# Side-chain swaps in a minibinder for FlgN

The starting design is a helical minibinder of 73 residues that lies against a largely helical site on the FlgN protein from Gammaproteobacteria.

Target sequence: MAVTNNRLLLELEKYRREINREIINPVIPELSLEDLKPLLSMVAHTRAAYISELLDIASLSPNSVPSADQIKQLRNCRETFDELVAAVNALETVIQRDYLDVKTTQRNS

Starting design: SSEEEEEEGSEEEEEEERKRNMKRFLIVFLKILLIDLSPEQLKELFEYIEEFQKASPEGQEEIIEEAEEEFLN

Predicted complex (target, then binder):
């Protein structure tokens, strides 16, 4: 019996999900809202560090351009945020693709 | 015994519904997390989280839609 392209693609997707779940589930426990809430604080702190660094530079050099070291530190703050964004997007994909299990709050009594 | 089986089957359906809702809510939460939220918007987000945890499955669906409309549209 011939296998259509759509059928083959569905079977490959099922296999990919099974493989990813098999590898991820032992490493990442059931994901909960409590696991994710600290990300709000982490993002806020990262944004605050970037803004604080900008304001510190302006206060120390009000009539001149920032030094190379000051720009490097400012860039590090931005790159930290960019890395967090990439990690959050990867986590969204894992959840959306059903590669891990989630914990419901009403069933853990 | 028969009623216990029906209740367990209904509890399994509700648990699957809550699991689907939790996955949807976590995805919405992650998208909101990436937005540059004001302090007032952060307070509203925490209120949505508290309401979601208390809600029935139908209420959870409503909260997800409201949060998407409030923050992502």
């Amino acid at each position: 019996m011939a296998v259509t392209n759509n059928r083959l693609l569905l079977e490959l997707e099922k296999y990919r999900r099974e493989i990813n779940r098999e590898i991820i589930n032992p490493v990442i426990p059931e994901l909960s809202l409590e696991d994710l809430k600290p990300l709000l604080s982490m993002v806020a702190h990262t944004r605050a560090a970037y803004i604080s660094e900008l304001l510190d530079i302006a206060s120390l050099s009000p009539n001149s351009v920032p030094s190379a070291d000051q720009i490097k530190q400012l860039r590090n703050c931005r790159e930290t945020f960019d890395e967090l964004v990439a990690a959050v997007n990867a986590l969204e994909t894992v959840i959306q693709r059903d590669y891990l299990d989630v914990k419901t709050t009403q069933r853990n009594s | 015994s028969s009623e216990e089986e029906e209740e367990e089957g209904s509890e399994e359906e509700e648990e699957e519904e809550r699991k689907r809702n939790m996955k949807r809510f976590l995805i919405v939460f992650l998208k909101i997390l990436l937005i540059d939220l004001s302090p007032e918007q952060l307070k509203e987000l925490f209120e949505y989280i508290e309401e979601f945890q208390k809600a029935s499955p139908e209420g959870q669906e409503e909260i997800i839609e409201e949060a998407e409309e409030e923050f992502l549209n």

The binder's first helix supplies most of the interface. Its Met22, Phe25, Leu26, Ile27, Phe29, Leu30, Leu33 and Leu34 cover a hydrophobic surface that includes target Leu33, Leu36, Leu40, Val88, Ile95 and Val102. Binder Lys23, Lys31 and Asp36 form salt bridges with target Asp98, Glu92 and Arg47, respectively. The binder's second helix adds packing, mainly around target Leu40.

Every structure and binding outcome described here is computed rather than measured. Each candidate is made from, and compared with, the best design so far, called the baseline. Swaps always refer to binder positions.

## 1. p.Lys31Tyr

For the p.Lys31Tyr variant, predicted binding to the target deteriorates. In the first helix, binder Lys31 rests against target Glu92 and forms a salt bridge with it. Tyrosine keeps the contact but offers only a neutral hydrogen bond, which suggests that this glutamate is better served by a positive partner. Lys31 stays.

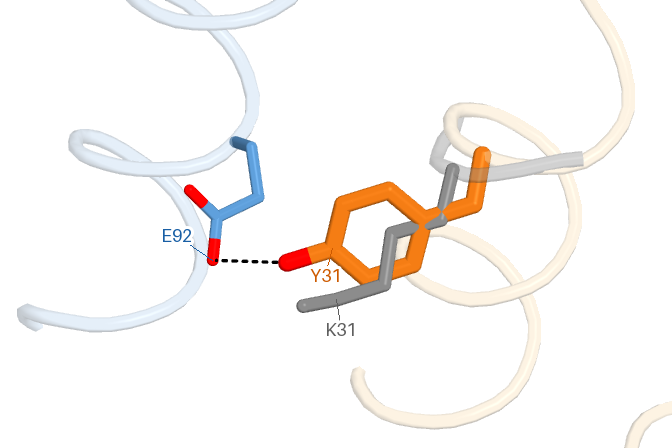
The p.Lys31Tyr swap beside target Glu92, with the old side chain in gray, the new one in orange and the target in blue. Only one of the repeated predictions is pictured each time, with dashes for its possible hydrogen bonds; the text goes by what most predictions agree on, which may be fewer bonds.

## 2. p.Glu11Arg

The modelled grip of the p.Glu11Arg variant on the target neither tightens nor loosens. Neither side chain makes a lasting target contact from this early part of the first helix, probably explaining why even a charge reversal matters little. The swap is not kept.

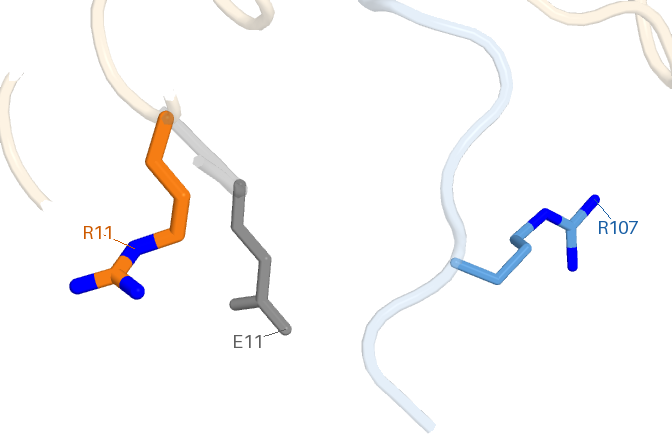
The p.Glu11Arg swap, shown with target Arg107.

## 3. p.Leu26Phe

For p.Leu26Phe, computed binding to the target is lower. Binder Leu26 sits among target Leu33, Leu36, Ile95 and Val102. Phenylalanine keeps these partners and also reaches target Leu31 and Ser32, while binder Leu30 loses touch with target Leu36. The rigid ring may fit this hydrophobic site poorly despite its wider reach. The baseline is unchanged.

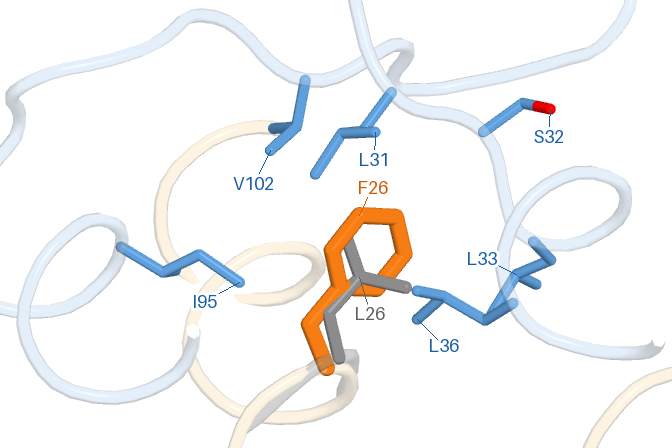
The p.Leu26Phe swap among target Leu31, Ser32, Leu33, Leu36, Ile95 and Val102.

## 4. p.Leu33Ile

In our computational screen, p.Leu33Ile is predicted to strengthen binding. Near the end of the first helix, binder Leu33 touches target Leu39, Leu40, Val43 and Val88, whereas isoleucine retains only Leu39 and Leu40. Binder Phe29 and Leu45 also lose contact with target Leu40, and the salt bridge from binder Asp36 to target Arg47 disappears.

These losses do not explain the gain, though isoleucine branches closer to the backbone and may seat the helix differently. This candidate becomes the baseline.

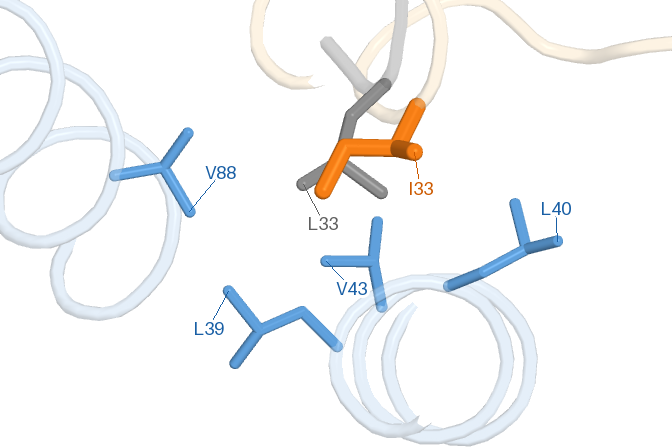
The p.Leu33Ile swap with target Leu39, Leu40, Val43 and Val88.

## 5. p.Leu26Met/p.Ile35Leu

Against the baseline, the predicted binding outcome for p.Leu26Met/p.Ile35Leu is a gain. Binder Met26 keeps leucine's partners and extends to target Leu31 and Ser32. At loop position 35, both old and new residues merely graze target Arg47.

Methionine reaches the same residues as phenylalanine did, and binder Leu30 again loses target Leu36, so neither change accounts for their opposite outcomes. A flexible, unbranched chain may simply fit better than a ring. Neither swap is tested alone, so the credit belongs to the pair, and both are carried forward.

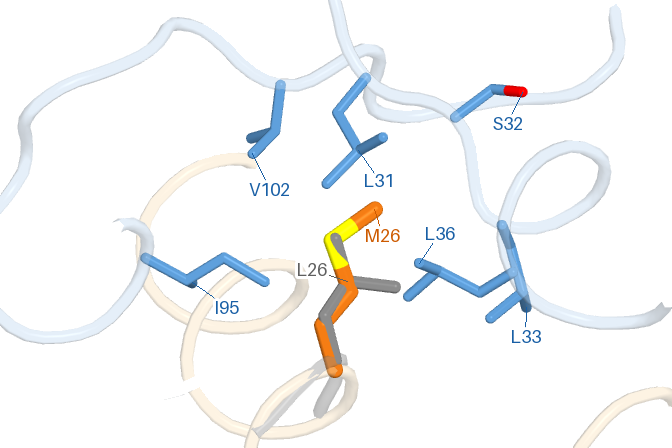
The p.Leu26Met swap among target Leu31, Ser32, Leu33, Leu36, Ile95 and Val102.

## 6. p.Asp36Pro

The modelled interface after p.Asp36Pro is more stable. Binder Asp36, in the loop between the first two helices, still lies against target Arg47 but has already lost its salt bridge. Proline keeps that packing, so the contacts offer no explanation. Its ring restricts the backbone and may hold the loop in a favorable shape. Pro36 joins the baseline.

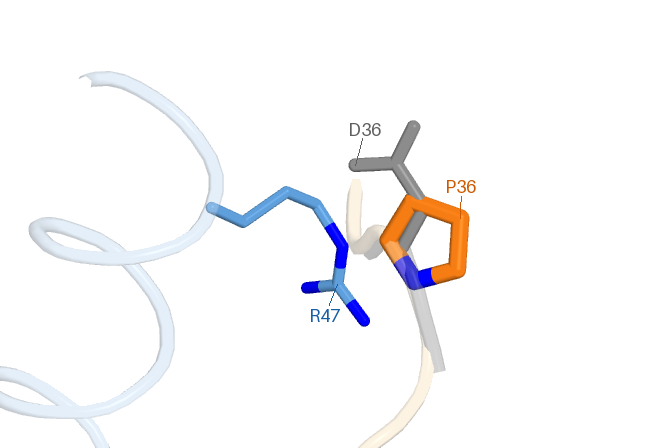
The p.Asp36Pro swap beside target Arg47.

## 7. p.Lys19Ala/p.Met26Arg

For the p.Lys19Ala/p.Met26Arg variant, binding is expected to deteriorate sharply. In the baseline, binder Lys19 only brushes target Val102 and Thr104, while binder Met26 nestles against target Leu31, Ser32, Leu36, Ile95 and Val102. The variant cannot be placed reliably on the target, so its contacts are unknown. Putting a charge into that hydrophobic site is the likelier cause, although the swaps are not separated. Both are dropped.

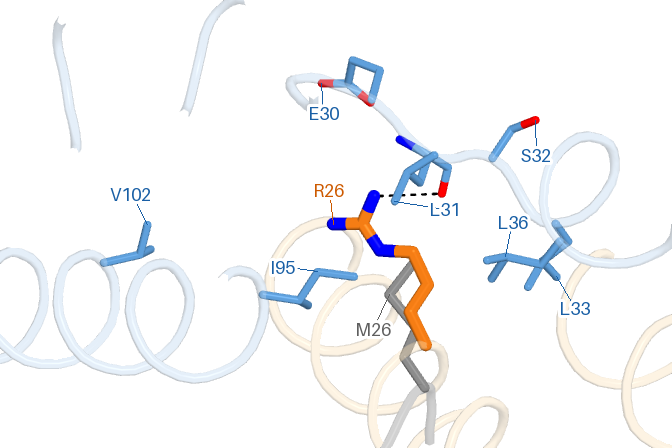
The p.Met26Arg swap with target residues including Leu31, Leu33, Leu36, Ile95 and Val102.

## 8. p.Lys31Arg

The predicted grip of the p.Lys31Arg variant is about as tight as the baseline's. Arginine preserves both the packing and the salt bridge with target Glu92. Alongside the tyrosine result, this suggests that positive charge matters more than which group carries it. The baseline keeps lysine.

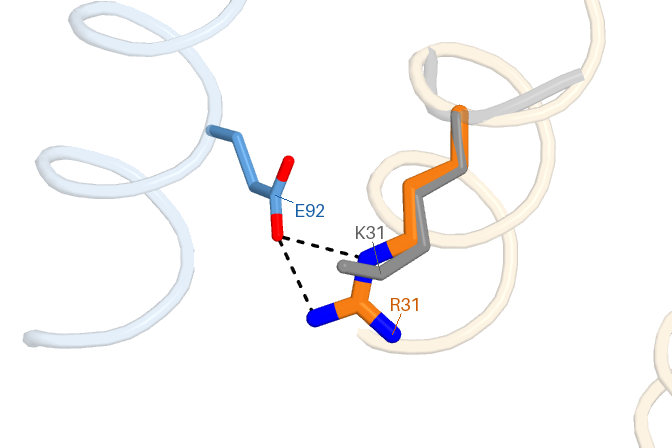
The p.Lys31Arg swap beside target Glu92.

## 9. p.Leu42Ile/p.Ala67Val

For p.Leu42Ile/p.Ala67Val, computed binding holds steady. Either isomer at position 42, in the second helix, leans on target Leu40, and position 67, in the third, has no persistent target contact before or after. Binder Glu15 gains packing against target Thr104, while binder Leu45 loses the contact with target Leu40 that the baseline had recovered. These conservative swaps appear tolerated, but neither is retained.

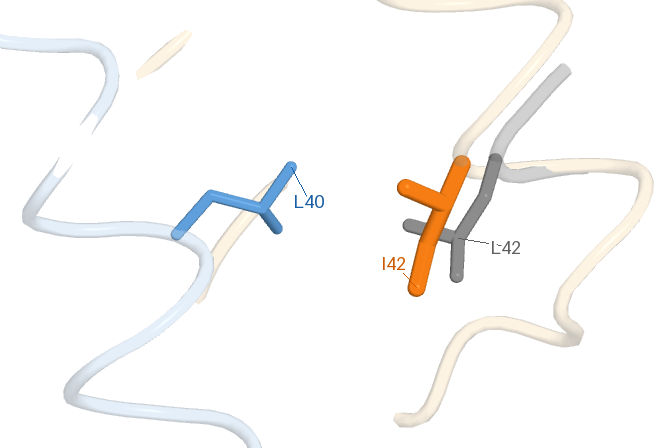
The p.Leu42Ile swap beside target Leu40.

## 10. p.Leu34Lys/p.Gln53Lys

The p.Leu34Lys/p.Gln53Lys candidate is predicted to leave binding essentially unchanged. At the end of the first helix, binder Lys34 keeps leucine's contacts with target Val85 and Val88 and its backbone hydrogen bond to target Arg47. It gives up target Val43 but adds a hydrogen bond to target Asn89 and a salt bridge with target Glu92.

In the second helix, binder Lys53 leaves target Leu33, pairs with target Glu34 and touches target Thr105, but approaches the like charge of target Lys37. Binder Ile33 also picks up target Val88. The new attractions may only offset the repulsion and lost packing. Neither swap is kept.

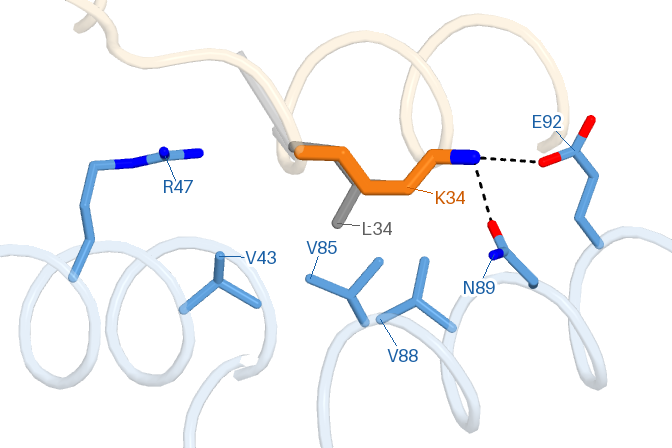
The p.Leu34Lys swap with target Val43, Arg47, Val85, Val88, Asn89 and Glu92.

## 11. p.Gln53Lys

Relative to the baseline, the computed binding outcome for p.Gln53Lys alone is a wash. Glutamine's packing against target Leu33 again gives way to a salt bridge with target Glu34, close to target Lys37. On this patch of mixed charge, the benefits and costs plausibly cancel. Binder Gln53 remains.

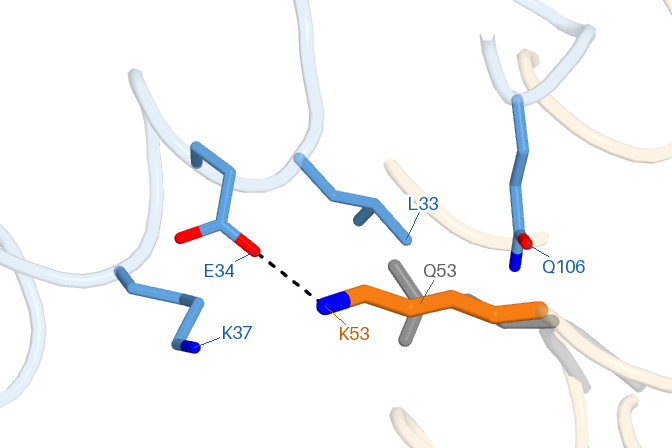
The p.Gln53Lys swap with target Leu33, Glu34, Lys37 and Gln106.

## 12. p.Glu14Gln/p.Lys54Asn

The modelled interface after p.Glu14Gln/p.Lys54Asn is about as stable as before. The swaps remove charges from the first and second helices, at positions that hold no regular target contact in either form. Binder Lys23 is no longer near the like charge of target Arg21, but without evident benefit. The baseline stands.

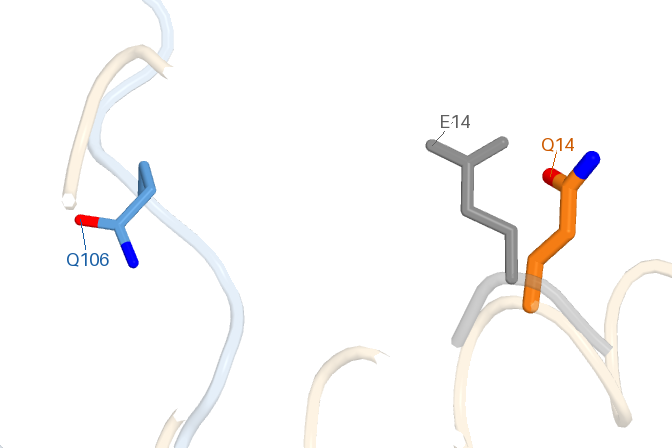
The p.Glu14Gln swap, shown with target Gln106.

## 13. p.Pro36Leu

For the p.Pro36Leu variant, binding to the target is expected to deteriorate. Leucine rests against target Arg47 as proline does, and binder Glu15 gains packing against target Thr104, so the contacts do not explain the loss. Proline outperforms both aspartate and leucine, which points to loop conformation rather than hydrophobicity alone. Pro36 stays.

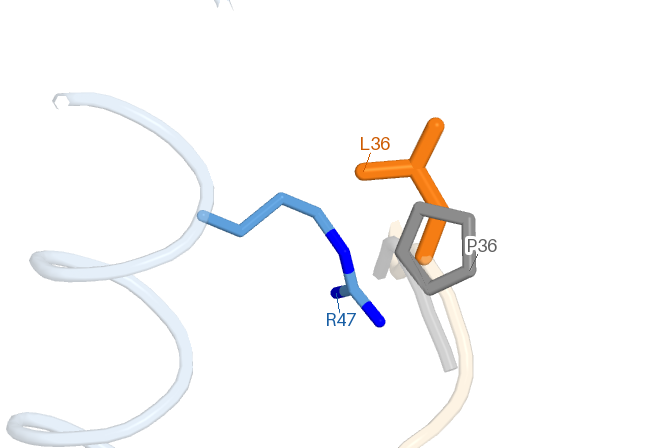
The p.Pro36Leu swap beside target Arg47.

## 14. p.Met26Phe/p.Lys31Arg

The predicted grip of the p.Met26Phe/p.Lys31Arg variant loosens greatly. Binder Phe26 retains most of methionine's partners but loses target Val102, while binder Arg31 maintains the bridge to target Glu92. New contacts from binder Glu15, Arg18 and Phe25 to target Thr104, Thr105 and Leu36, respectively, do not compensate.

Since p.Lys31Arg alone is neutral and phenylalanine also fares poorly in candidate 3, the ring is the probable cause. Both swaps are discarded.

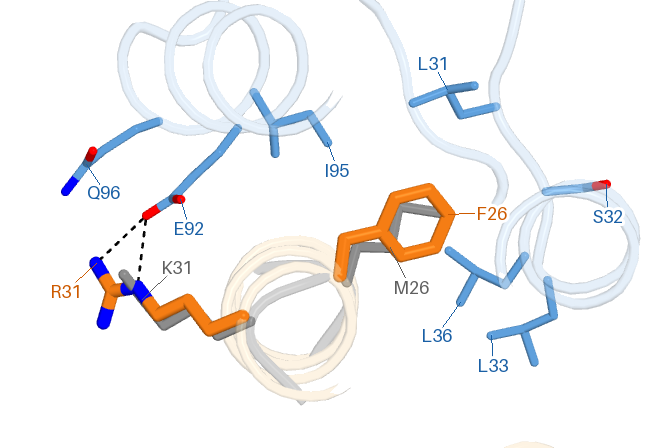
The p.Met26Phe/p.Lys31Arg swaps with target Leu31, Ser32, Leu33, Leu36, Glu92, Ile95 and Gln96.

## 15. p.Leu34Lys

For p.Leu34Lys alone, modelled binding is steady. Lysine again trades target Val43 for polar contacts with target Asn89 and Glu92, and binder Ile49 gains contact with target Leu33. Lysine's hydrocarbon stem seems to stand in for leucine against target Val85 and Val88, while its new bonds may only repay the cost of drawing a charge out of water. Binder Leu34 is retained.

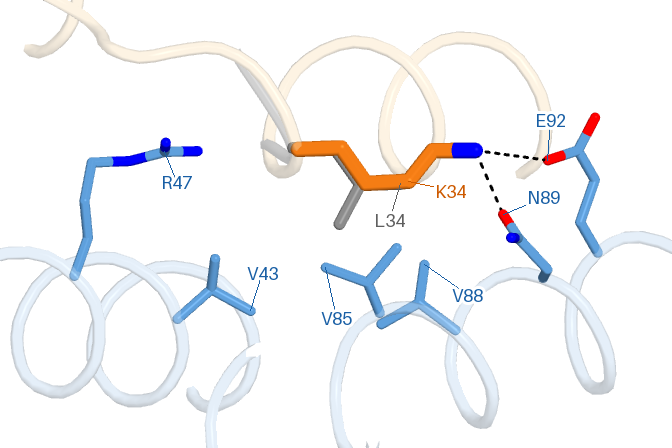
The p.Leu34Lys swap among target Val43, Arg47, Val85, Val88, Asn89 and Glu92.

## 16. p.Arg18Lys/p.Met26Ala

In our screen, p.Arg18Lys/p.Met26Ala is predicted to weaken binding. In the first helix, binder Lys18 settles against target Thr104, which arginine only skims. Binder Ala26, however, gives up methionine's packing and scarcely reaches target Leu36 and Ile95. Binder Glu15 and Met22 gain packing against target Thr104 and Ser32, respectively. An underfilled hydrophobic site is the likely problem, though neither swap is isolated. Neither is carried forward.

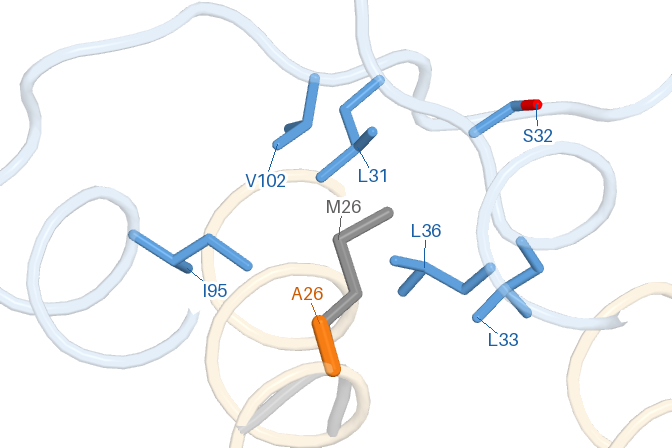
The p.Met26Ala swap among target Leu31, Ser32, Leu33, Leu36, Ile95 and Val102.

## The final design

The overall best is candidate 6, which carries p.Leu26Met/p.Leu33Ile/p.Ile35Leu/p.Asp36Pro. Its predicted binding is far better than the starting design's, and its interface is modelled with confidence.

Final sequence: SSEEEEEEGSEEEEEEERKRNMKRFMIVFLKIILLPLSPEQLKELFEYIEEFQKASPEGQEEIIEEAEEEFLN

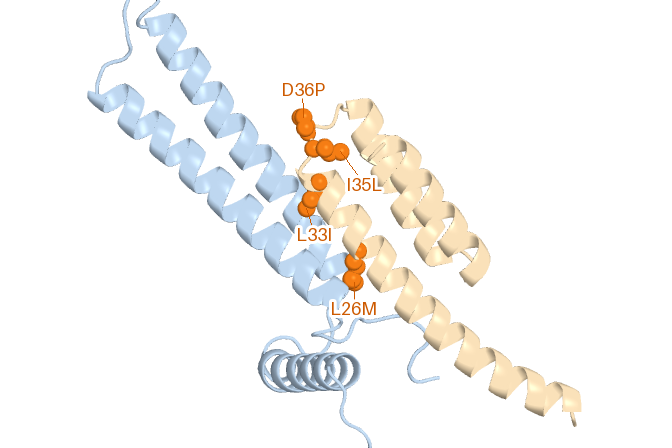
The whole final complex, with the target in pale blue, the binder in pale orange and side chains that differ from the start as orange spheres.

## What FlgN wants from a binder

The predictions favor a hydrophobic face on the first helix, built from binder Met22, Phe25, Met26, Ile27, Phe29, Leu30, Ile33 and Leu34 and supported by binder Leu42, Leu45 and Phe46 around target Leu40. Position 26 appears to need a sizeable, flexible, nonpolar side chain such as methionine. Position 33 does better with isoleucine than leucine, while position 34 also tolerates lysine.

Around this face, the models favor lysine or arginine at position 31, opposite target Glu92, and proline at position 36, beside target Arg47. That arginine also hydrogen-bonds to the backbone of binder Leu34 and Leu35. Binder Lys23 keeps its salt bridge with target Asp98, although it is never varied.

The predictions argue against phenylalanine at position 26, and probably arginine and alanine there too, as well as tyrosine at 31 and leucine at 36. Extra salt bridges from positions 34 and 53 and swaps away from the interface bring no predicted gain, and touching more target residues does not by itself signal a better fit.